The target is an alkylhydroperoxidase from actinomycetes. Its binding site is mostly helical, edged by loops from both ends of the chain, and mixes nonpolar side chains with charged ones.

Target sequence: MAHVNLGKQHPAAYKSVLALNKEVEEAVARAGLDAKLAELVKVRTSQLNGCAFCLRMHTRDALDKGETTDRLAVLAAWWESQYFTEQERAALALAEDVTHPMEPGGHEWDNGSLSDEQVSAITWLTIVMNAWNRIAVRSHYPVAP

We start from this 71-residue minibinder: DEFDKMSPDTLRMLGAPVLQDYEDDPEVSSLFEELLGSSESEVADAFKRVYRYFKENGYEFPDEMKAAIDN

Structure prediction before any mutation:
Amino acid sequence: MAHVNLGKQHPAAYKSVLALNKEVEEAVARAGLDAKLAELVKVRTSQLNGCAFCLRMHTRDALDKGETTDRLAVLAAWWESQYFTEQERAALALAEDVTHPMEPGGHEWDNGSLSDEQVSAITWLTIVMNAWNRIAVRSHYPVAP
Amino acid sequence: DEFDKMSPDTLRMLGAPVLQDYEDDPEVSSLFEELLGSSESEVADAFKRVYRYFKENGYEFPDEMKAAIDN
């Protein structure tokens, strides 16, 4: 079965995504967002897009930053849990809205806990994560034990 | 040093397109798993181990990754 390695076929486009990723990481840091919260956004976005490569990577990153297996286990149903702060709930709802902007009935993200700079940074983080998720899935990056 | 200025995501994603060409090599799979599981302080060393293995085995390595190792 043929598959296309997007990073090798279009190295300039891939390099541009890497450059964007760096800028977004800096914006997240400048916004004062907690590193665990940023990883939650990455994991949740990867769940929504079905990217196993990114899911495994960012789950490991989250655990390294002090995340717990309980919180990660319920992340796919975060709105039903008391594990997440008001900022985390806003960020997760925002990530869902950015990822599926045409889907009615989504969770309200604006609960007053995020500044405009934080909203912008999370939005950009989600945008770049959607790009990575699609690159990995369409390129069929391996996910082996 | 360019590694000191690169995030773990950047370092791992530099290697991802190359890794796919060698997915049938169990040593590459093992080195990639080590890279993915590295802490922020360890990821640069894990990346260098991938580079060294590729060089020793004649595998093609992107010039950008090679330049990062040589710093």

All the structures and binding effects here are computed, and none has been measured in a laboratory. Each mutant is built on the best design so far, the incumbent, and compared with it.

Helix 1 of the starting binder makes most of the contacts. Its M13 lies against target F53, M57 and W132, while its D9 and R12 form salt bridges with target K42 and D61.

## E33W

We begin in binder helix 2, where E33 forms salt bridges with target R56 and R60. With tryptophan there, predicted binding is about the same, and the starting design stays. The ring rests on target P142, while binder L14 loses target L18. The new nonpolar contact may roughly offset the losses.

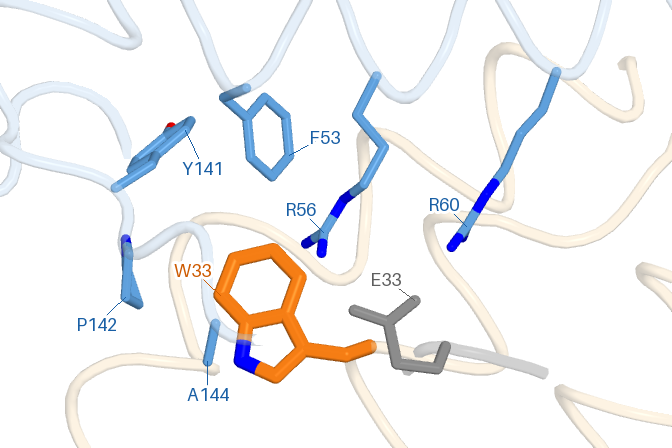
E33W near target R56, R60 and P142, with the old side chain gray, the new one orange and target residues blue. Here and below, any dashes link polar atoms that lie close in one sampled model; only those that persist from model to model count as bonds in the text.

## K5F

Binder K5, in a loop, only grazes target K22. Phenylalanine is predicted to diminish binding. The mutant cannot be placed reliably on the target, and so faint an original contact doesn't explain why.

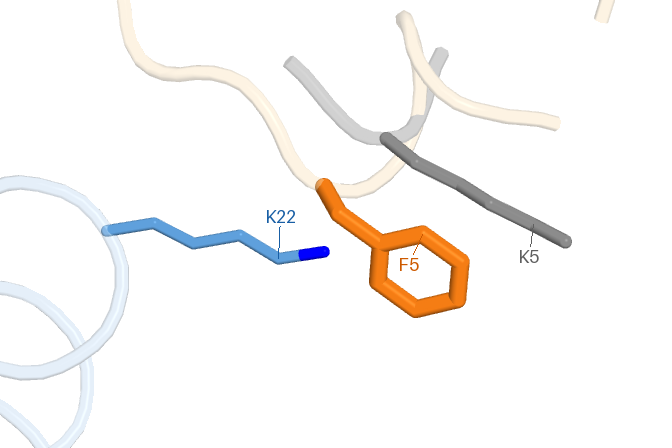
K5F beside target K22.

## P17T+A67E

In binder helix 1, P17 touches target G7 and Y14 and hydrogen-bonds through its backbone to target N5. A67, in helix 4, has no lasting contact. The pair comes out ahead in the prediction and becomes the incumbent.

T17 keeps the backbone bond and the Y14 contact, adding hydrogen bonds to target N5 and Y141. E67 forms a salt bridge with target K15. Nearby, binder T10 and D21 gain hydrogen bonds, though a few other contacts go. Both the hydroxyl and the acid find suitable partners, so we cannot divide the credit.

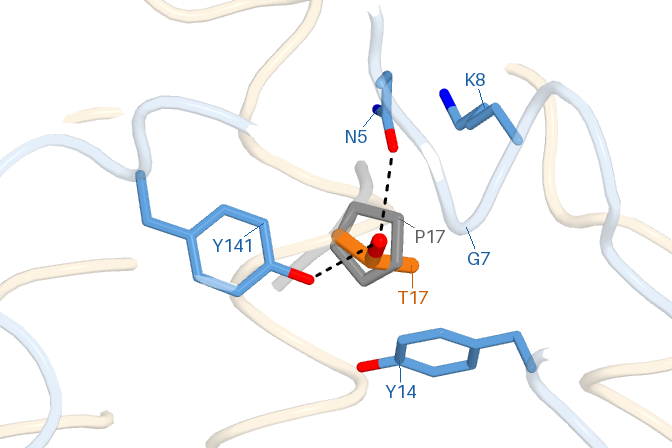
P17T among target N5, G7, Y14 and Y141.

## M13V

Binder M13 nestles among target F53, M57, W132 and Y141. Valine falls behind in the prediction. It keeps a backbone bond to target Y14 but loses F53 and Y141, probably because it is too short to span this aromatic patch.

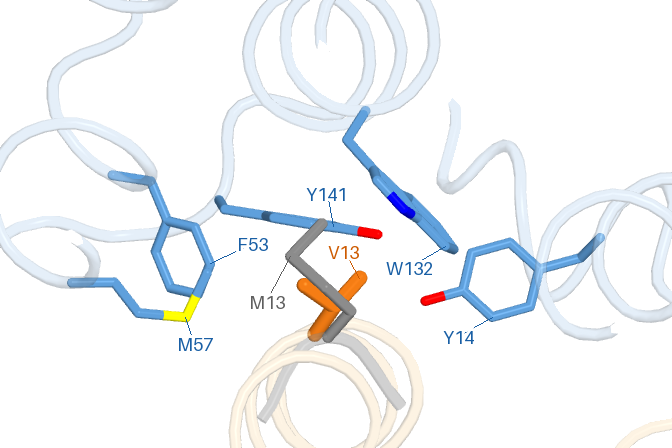
M13V with target F53, M57, W132 and Y141.

## E64R

Over in binder helix 4, E64 lies along target P11, A12 and K15. Arginine is predicted to diminish binding sharply. No trustworthy arrangement of the complex emerges. A positive charge beside that lysine is a plausible cause.

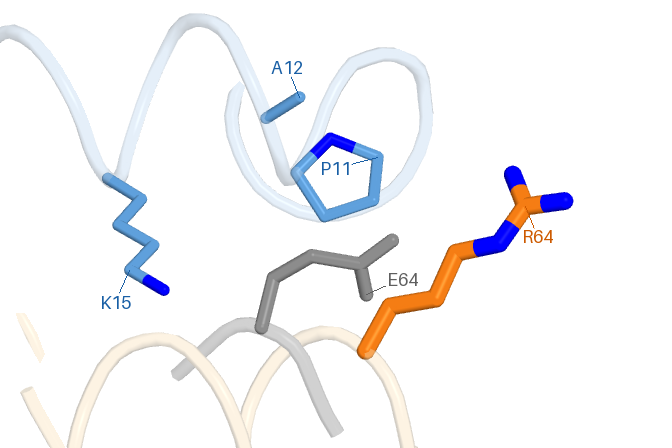
E64R near target P11, A12 and K15.

## T10S

Binder T10, in helix 1, touches target L18 and hydrogen-bonds to target N21. Serine is predicted to boost binding, so we carry it forward. The hydrogen bond survives and the L18 contact goes. The hydroxyl seems to be the useful part, though the contacts don't show why shedding a methyl helps.

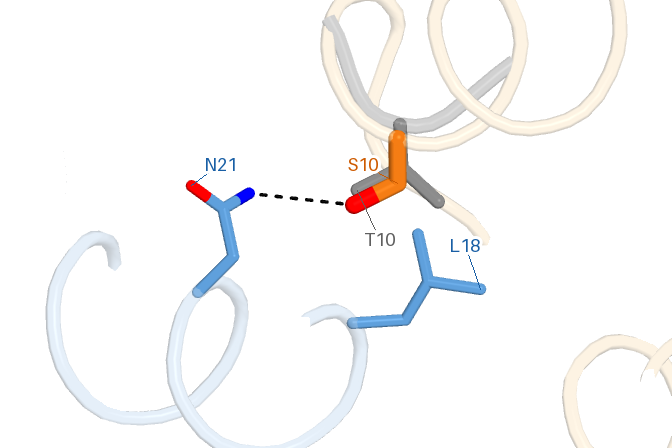
T10S beside target L18 and N21.

## T17P

Binder T17 hydrogen-bonds to target N5 and leans on target Y14. Restoring proline, with S10 and E67 in place, puts the mutant far behind in the prediction. Its position on the target becomes uncertain. Proline has no hydroxyl to offer N5, and although the starting design accommodated it, this suggests threonine contributed to the earlier paired gain.

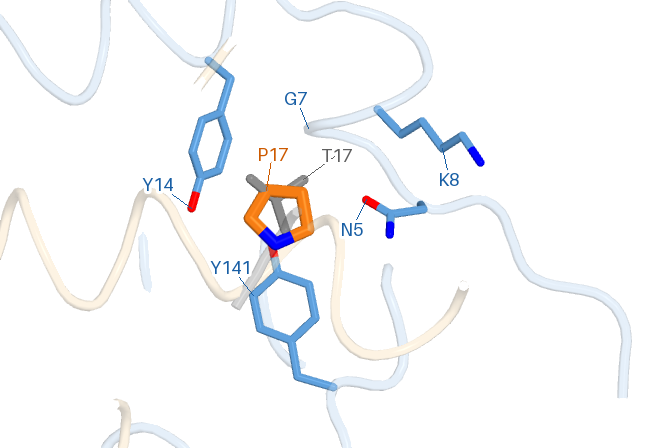
T17P with target N5 and Y14.

## E64Q

Back to binder E64, against target P11, A12 and K15. Glutamine, similar in shape but neutral, is predicted to diminish binding. It holds P11 and A12 but loses K15, and binder E67 no longer lies against that lysine either. As with arginine, we can infer that negative charge matters here.

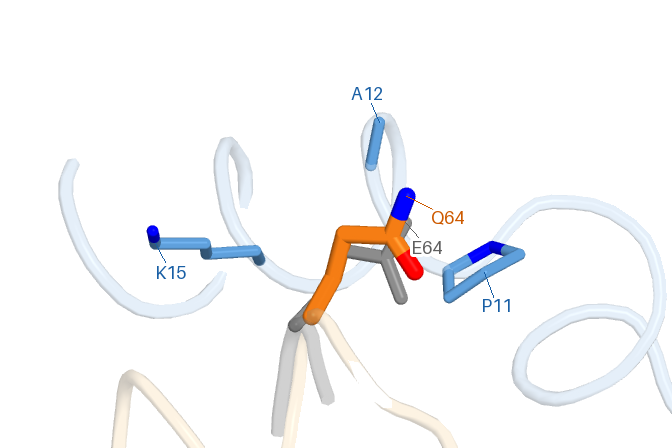
E64Q near target P11, A12 and K15.

## T17D+E64K

Now we change both binder T17, by target N5 and Y14, and E64, by target P11, A12 and K15. This mutant comes out behind in the prediction.

D17 gives up the side-chain bond to N5 but bonds to target Y141 and the backbone of G7. K64 finds no stable partner, and binder E67 loses its salt bridge to K15. Charge repulsion would fit the other results at position 64, but either change could be responsible.

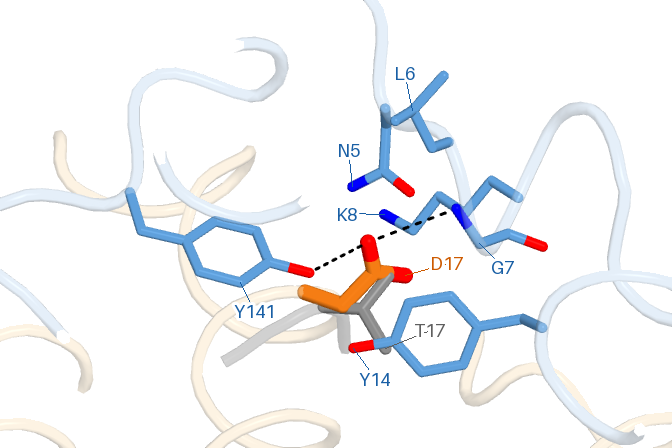
T17D among target N5, G7, Y14 and Y141.

## A16L

Binder A16, in helix 1, sits against target F53 and Y141. With leucine, predicted binding is greatly diminished. The complex has no dependable modelled arrangement. Most likely the rings leave room for a methyl group and little more.

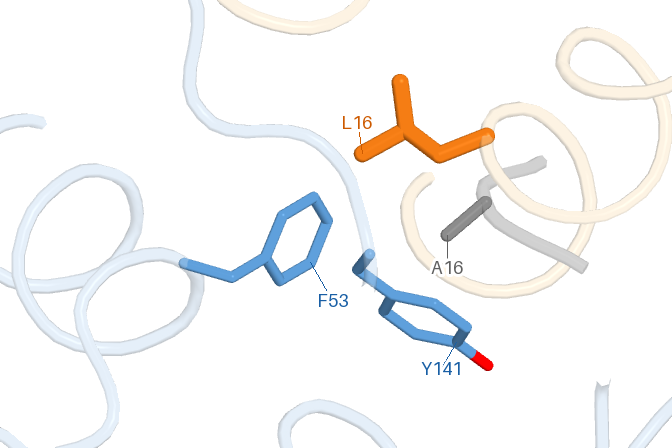
A16L against target F53 and Y141.

## D21E

Further along binder helix 1, D21 hydrogen-bonds to target N5 and forms a salt bridge with target K8. Glutamate comes out ahead in the prediction and joins the incumbent.

E21 keeps the N5 bond and lies against K8, without the salt bridge. Binder Q20 gains a bond to N5, and binder L14 and M65 now reach target L18. The extra methylene may let the whole binder settle more snugly.

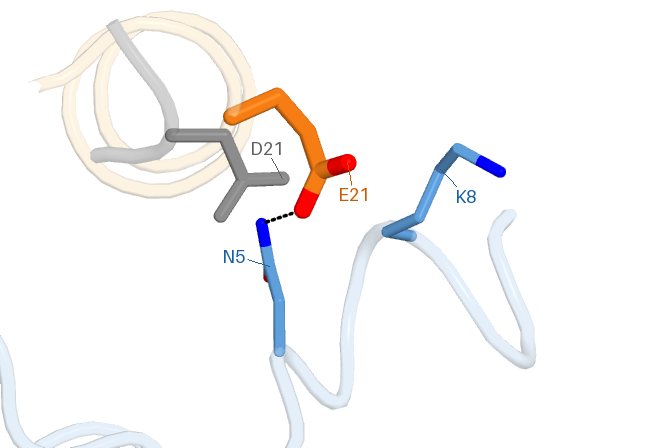
D21E with target N5 and K8.

## Q20L

Binder Q20 hydrogen-bonds to target H3 and N5 and the backbone of S139 and H140, linking both ends of the target chain. Leucine is predicted to diminish binding. It touches target N5, S139 and Y141 but makes none of those bonds, so filling the space is apparently no substitute for the amide.

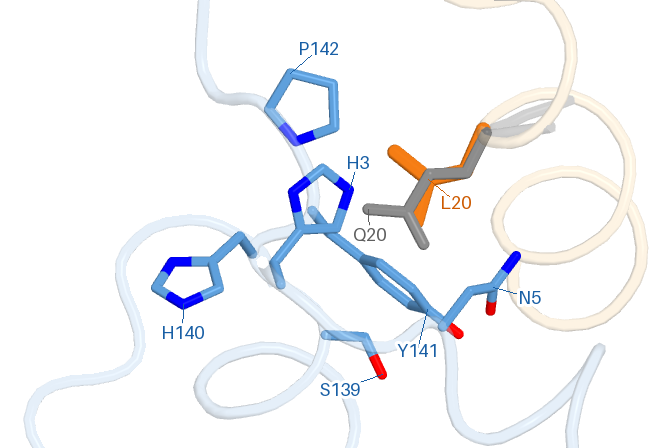
Q20L among target H3, N5, S139, H140 and Y141.

## E21I+L36R

Binder E21 contacts target N5 and K8, while L36, in helix 2, covers target F53. Together, these changes land far behind in the prediction.

I21 still touches K8 but cannot bond to N5. R36 leaves F53, bonds through its backbone to target R60, and brings positive charge up to target R56. The lost bond, the lost nonpolar contact and the repulsion could all contribute.

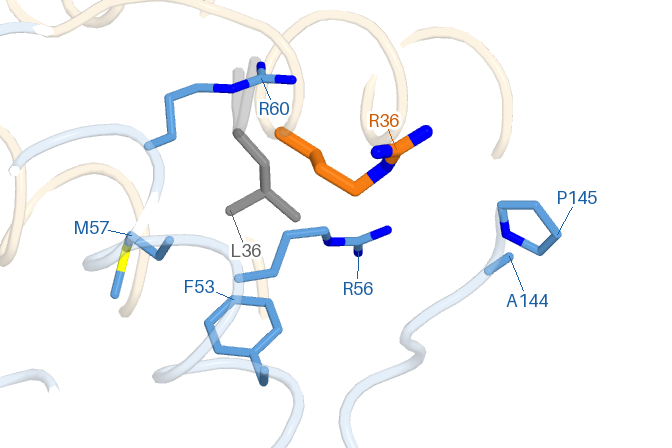
L36R near target F53, R56 and R60.

## T17G+E40A

Binder T17 bonds to target N5 and the backbone of K8, and touches Y14. E40, in helix 3, pairs with target K65, though close to the acidic target E39 and D61. Trimming both is predicted to diminish binding severely.

G17 retains only its backbone bond to N5, A40 just brushes target D64, and binder M65 loses target K15 and L18. Glycine also tends to destabilize helices, but we cannot blame either change alone.

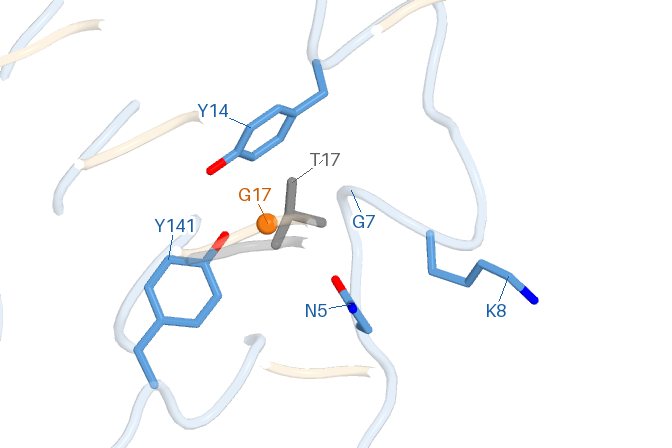
T17G with target N5, K8 and Y14.

## V43A

Binder V43, in helix 3, has no persistent contact with the target. Alanine comes out behind in the prediction. It makes no contact either, yet binder L14 and M65 lose target L18, and T17 loses its bond to target K8. Perhaps valine supports the fold that positions them.

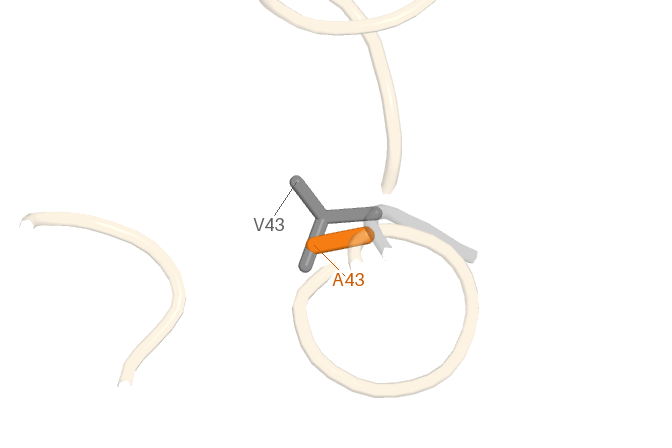
V43A, with no target residue near enough to draw.

## Y22F

Binder Y22, in helix 1, also lacks a regular target partner. Removing its hydroxyl is predicted to diminish binding. F22 stays off the interface, while binder M65 loses target L18 and E21 gains contact with target N5. The effect is presumably indirect.

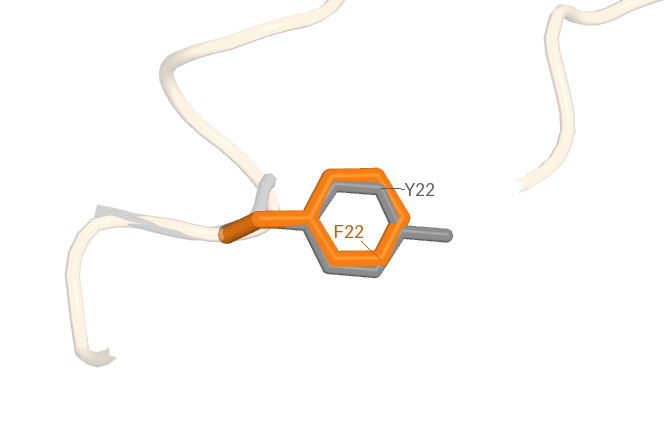
Y22F, with no target residue close by.

## F54L

Binder F54, in helix 3, doesn't consistently touch the target. Leucine comes out about level in the prediction, and we keep phenylalanine. The target contacts are unchanged, so a smaller nonpolar residue seems adequate here.

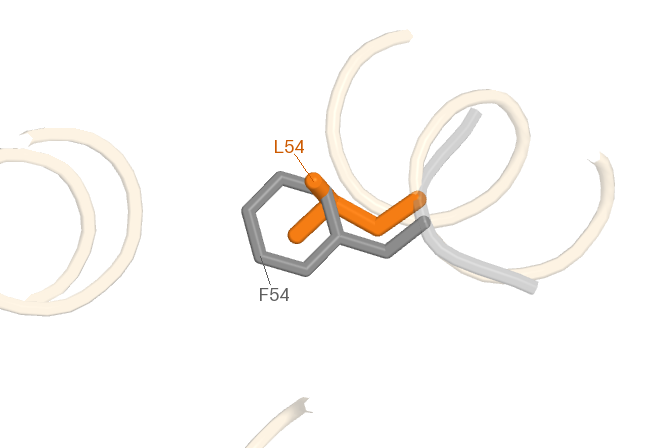
F54L, with no target residue in range.

## E33Y+E40Y

Binder E33 and E40 form salt bridges with target R56 and K65, respectively. Replacing both with tyrosine is predicted to diminish binding.

Y33 rests on target P145. Y40 lies against target D61 and K65, with a backbone bond to target D64, and binder M65 loses target L18. The rings may not repay two lost salt bridges. Since tryptophan was tolerated at 33, position 40 is a suspect, but it isn't tested alone.

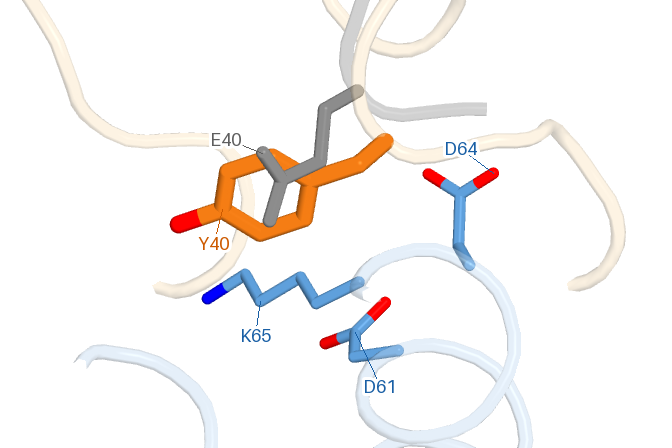
E40Y near target D61, D64 and K65.

## What this target wants

The best design carries T10S+P17T+D21E+A67E. It comes out far ahead of the start in the prediction, with a confidently modelled interface.

Its sequence: DEFDKMSPDSLRMLGATVLQEYEDDPEVSSLFEELLGSSESEVADAFKRVYRYFKENGYEFPDEMKEAIDN

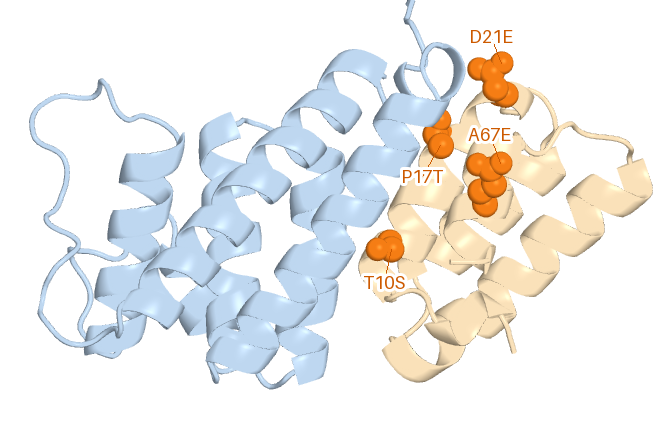
The whole final complex, with the target pale blue, the binder pale orange and the changed side chains as orange spheres.

The predictions favor a binder whose helix 1 carries the interface, with a long nonpolar methionine at 13 and a small alanine at 16 against the target's aromatic patch. Around them, they favor hydrogen-bonding side chains: serine at 10 for target N21, and threonine at 17, glutamine at 20 and glutamate at 21, all converging on target N5.

Beyond that helix, they favor glutamate at binder 64 beside target K15. Glutamates at 67 and 40 and leucine at 36 also have suitable partners, though each was changed only as part of a pair. Binder positions 33 and 54 look more forgiving.

The predictions argue against shortening binder 13, enlarging 16, returning proline to 17, making 20 nonpolar, or removing the negative charge at 64. They also favor keeping binder K5, Y22 and V43, which seem to matter despite having little or no contact with the target.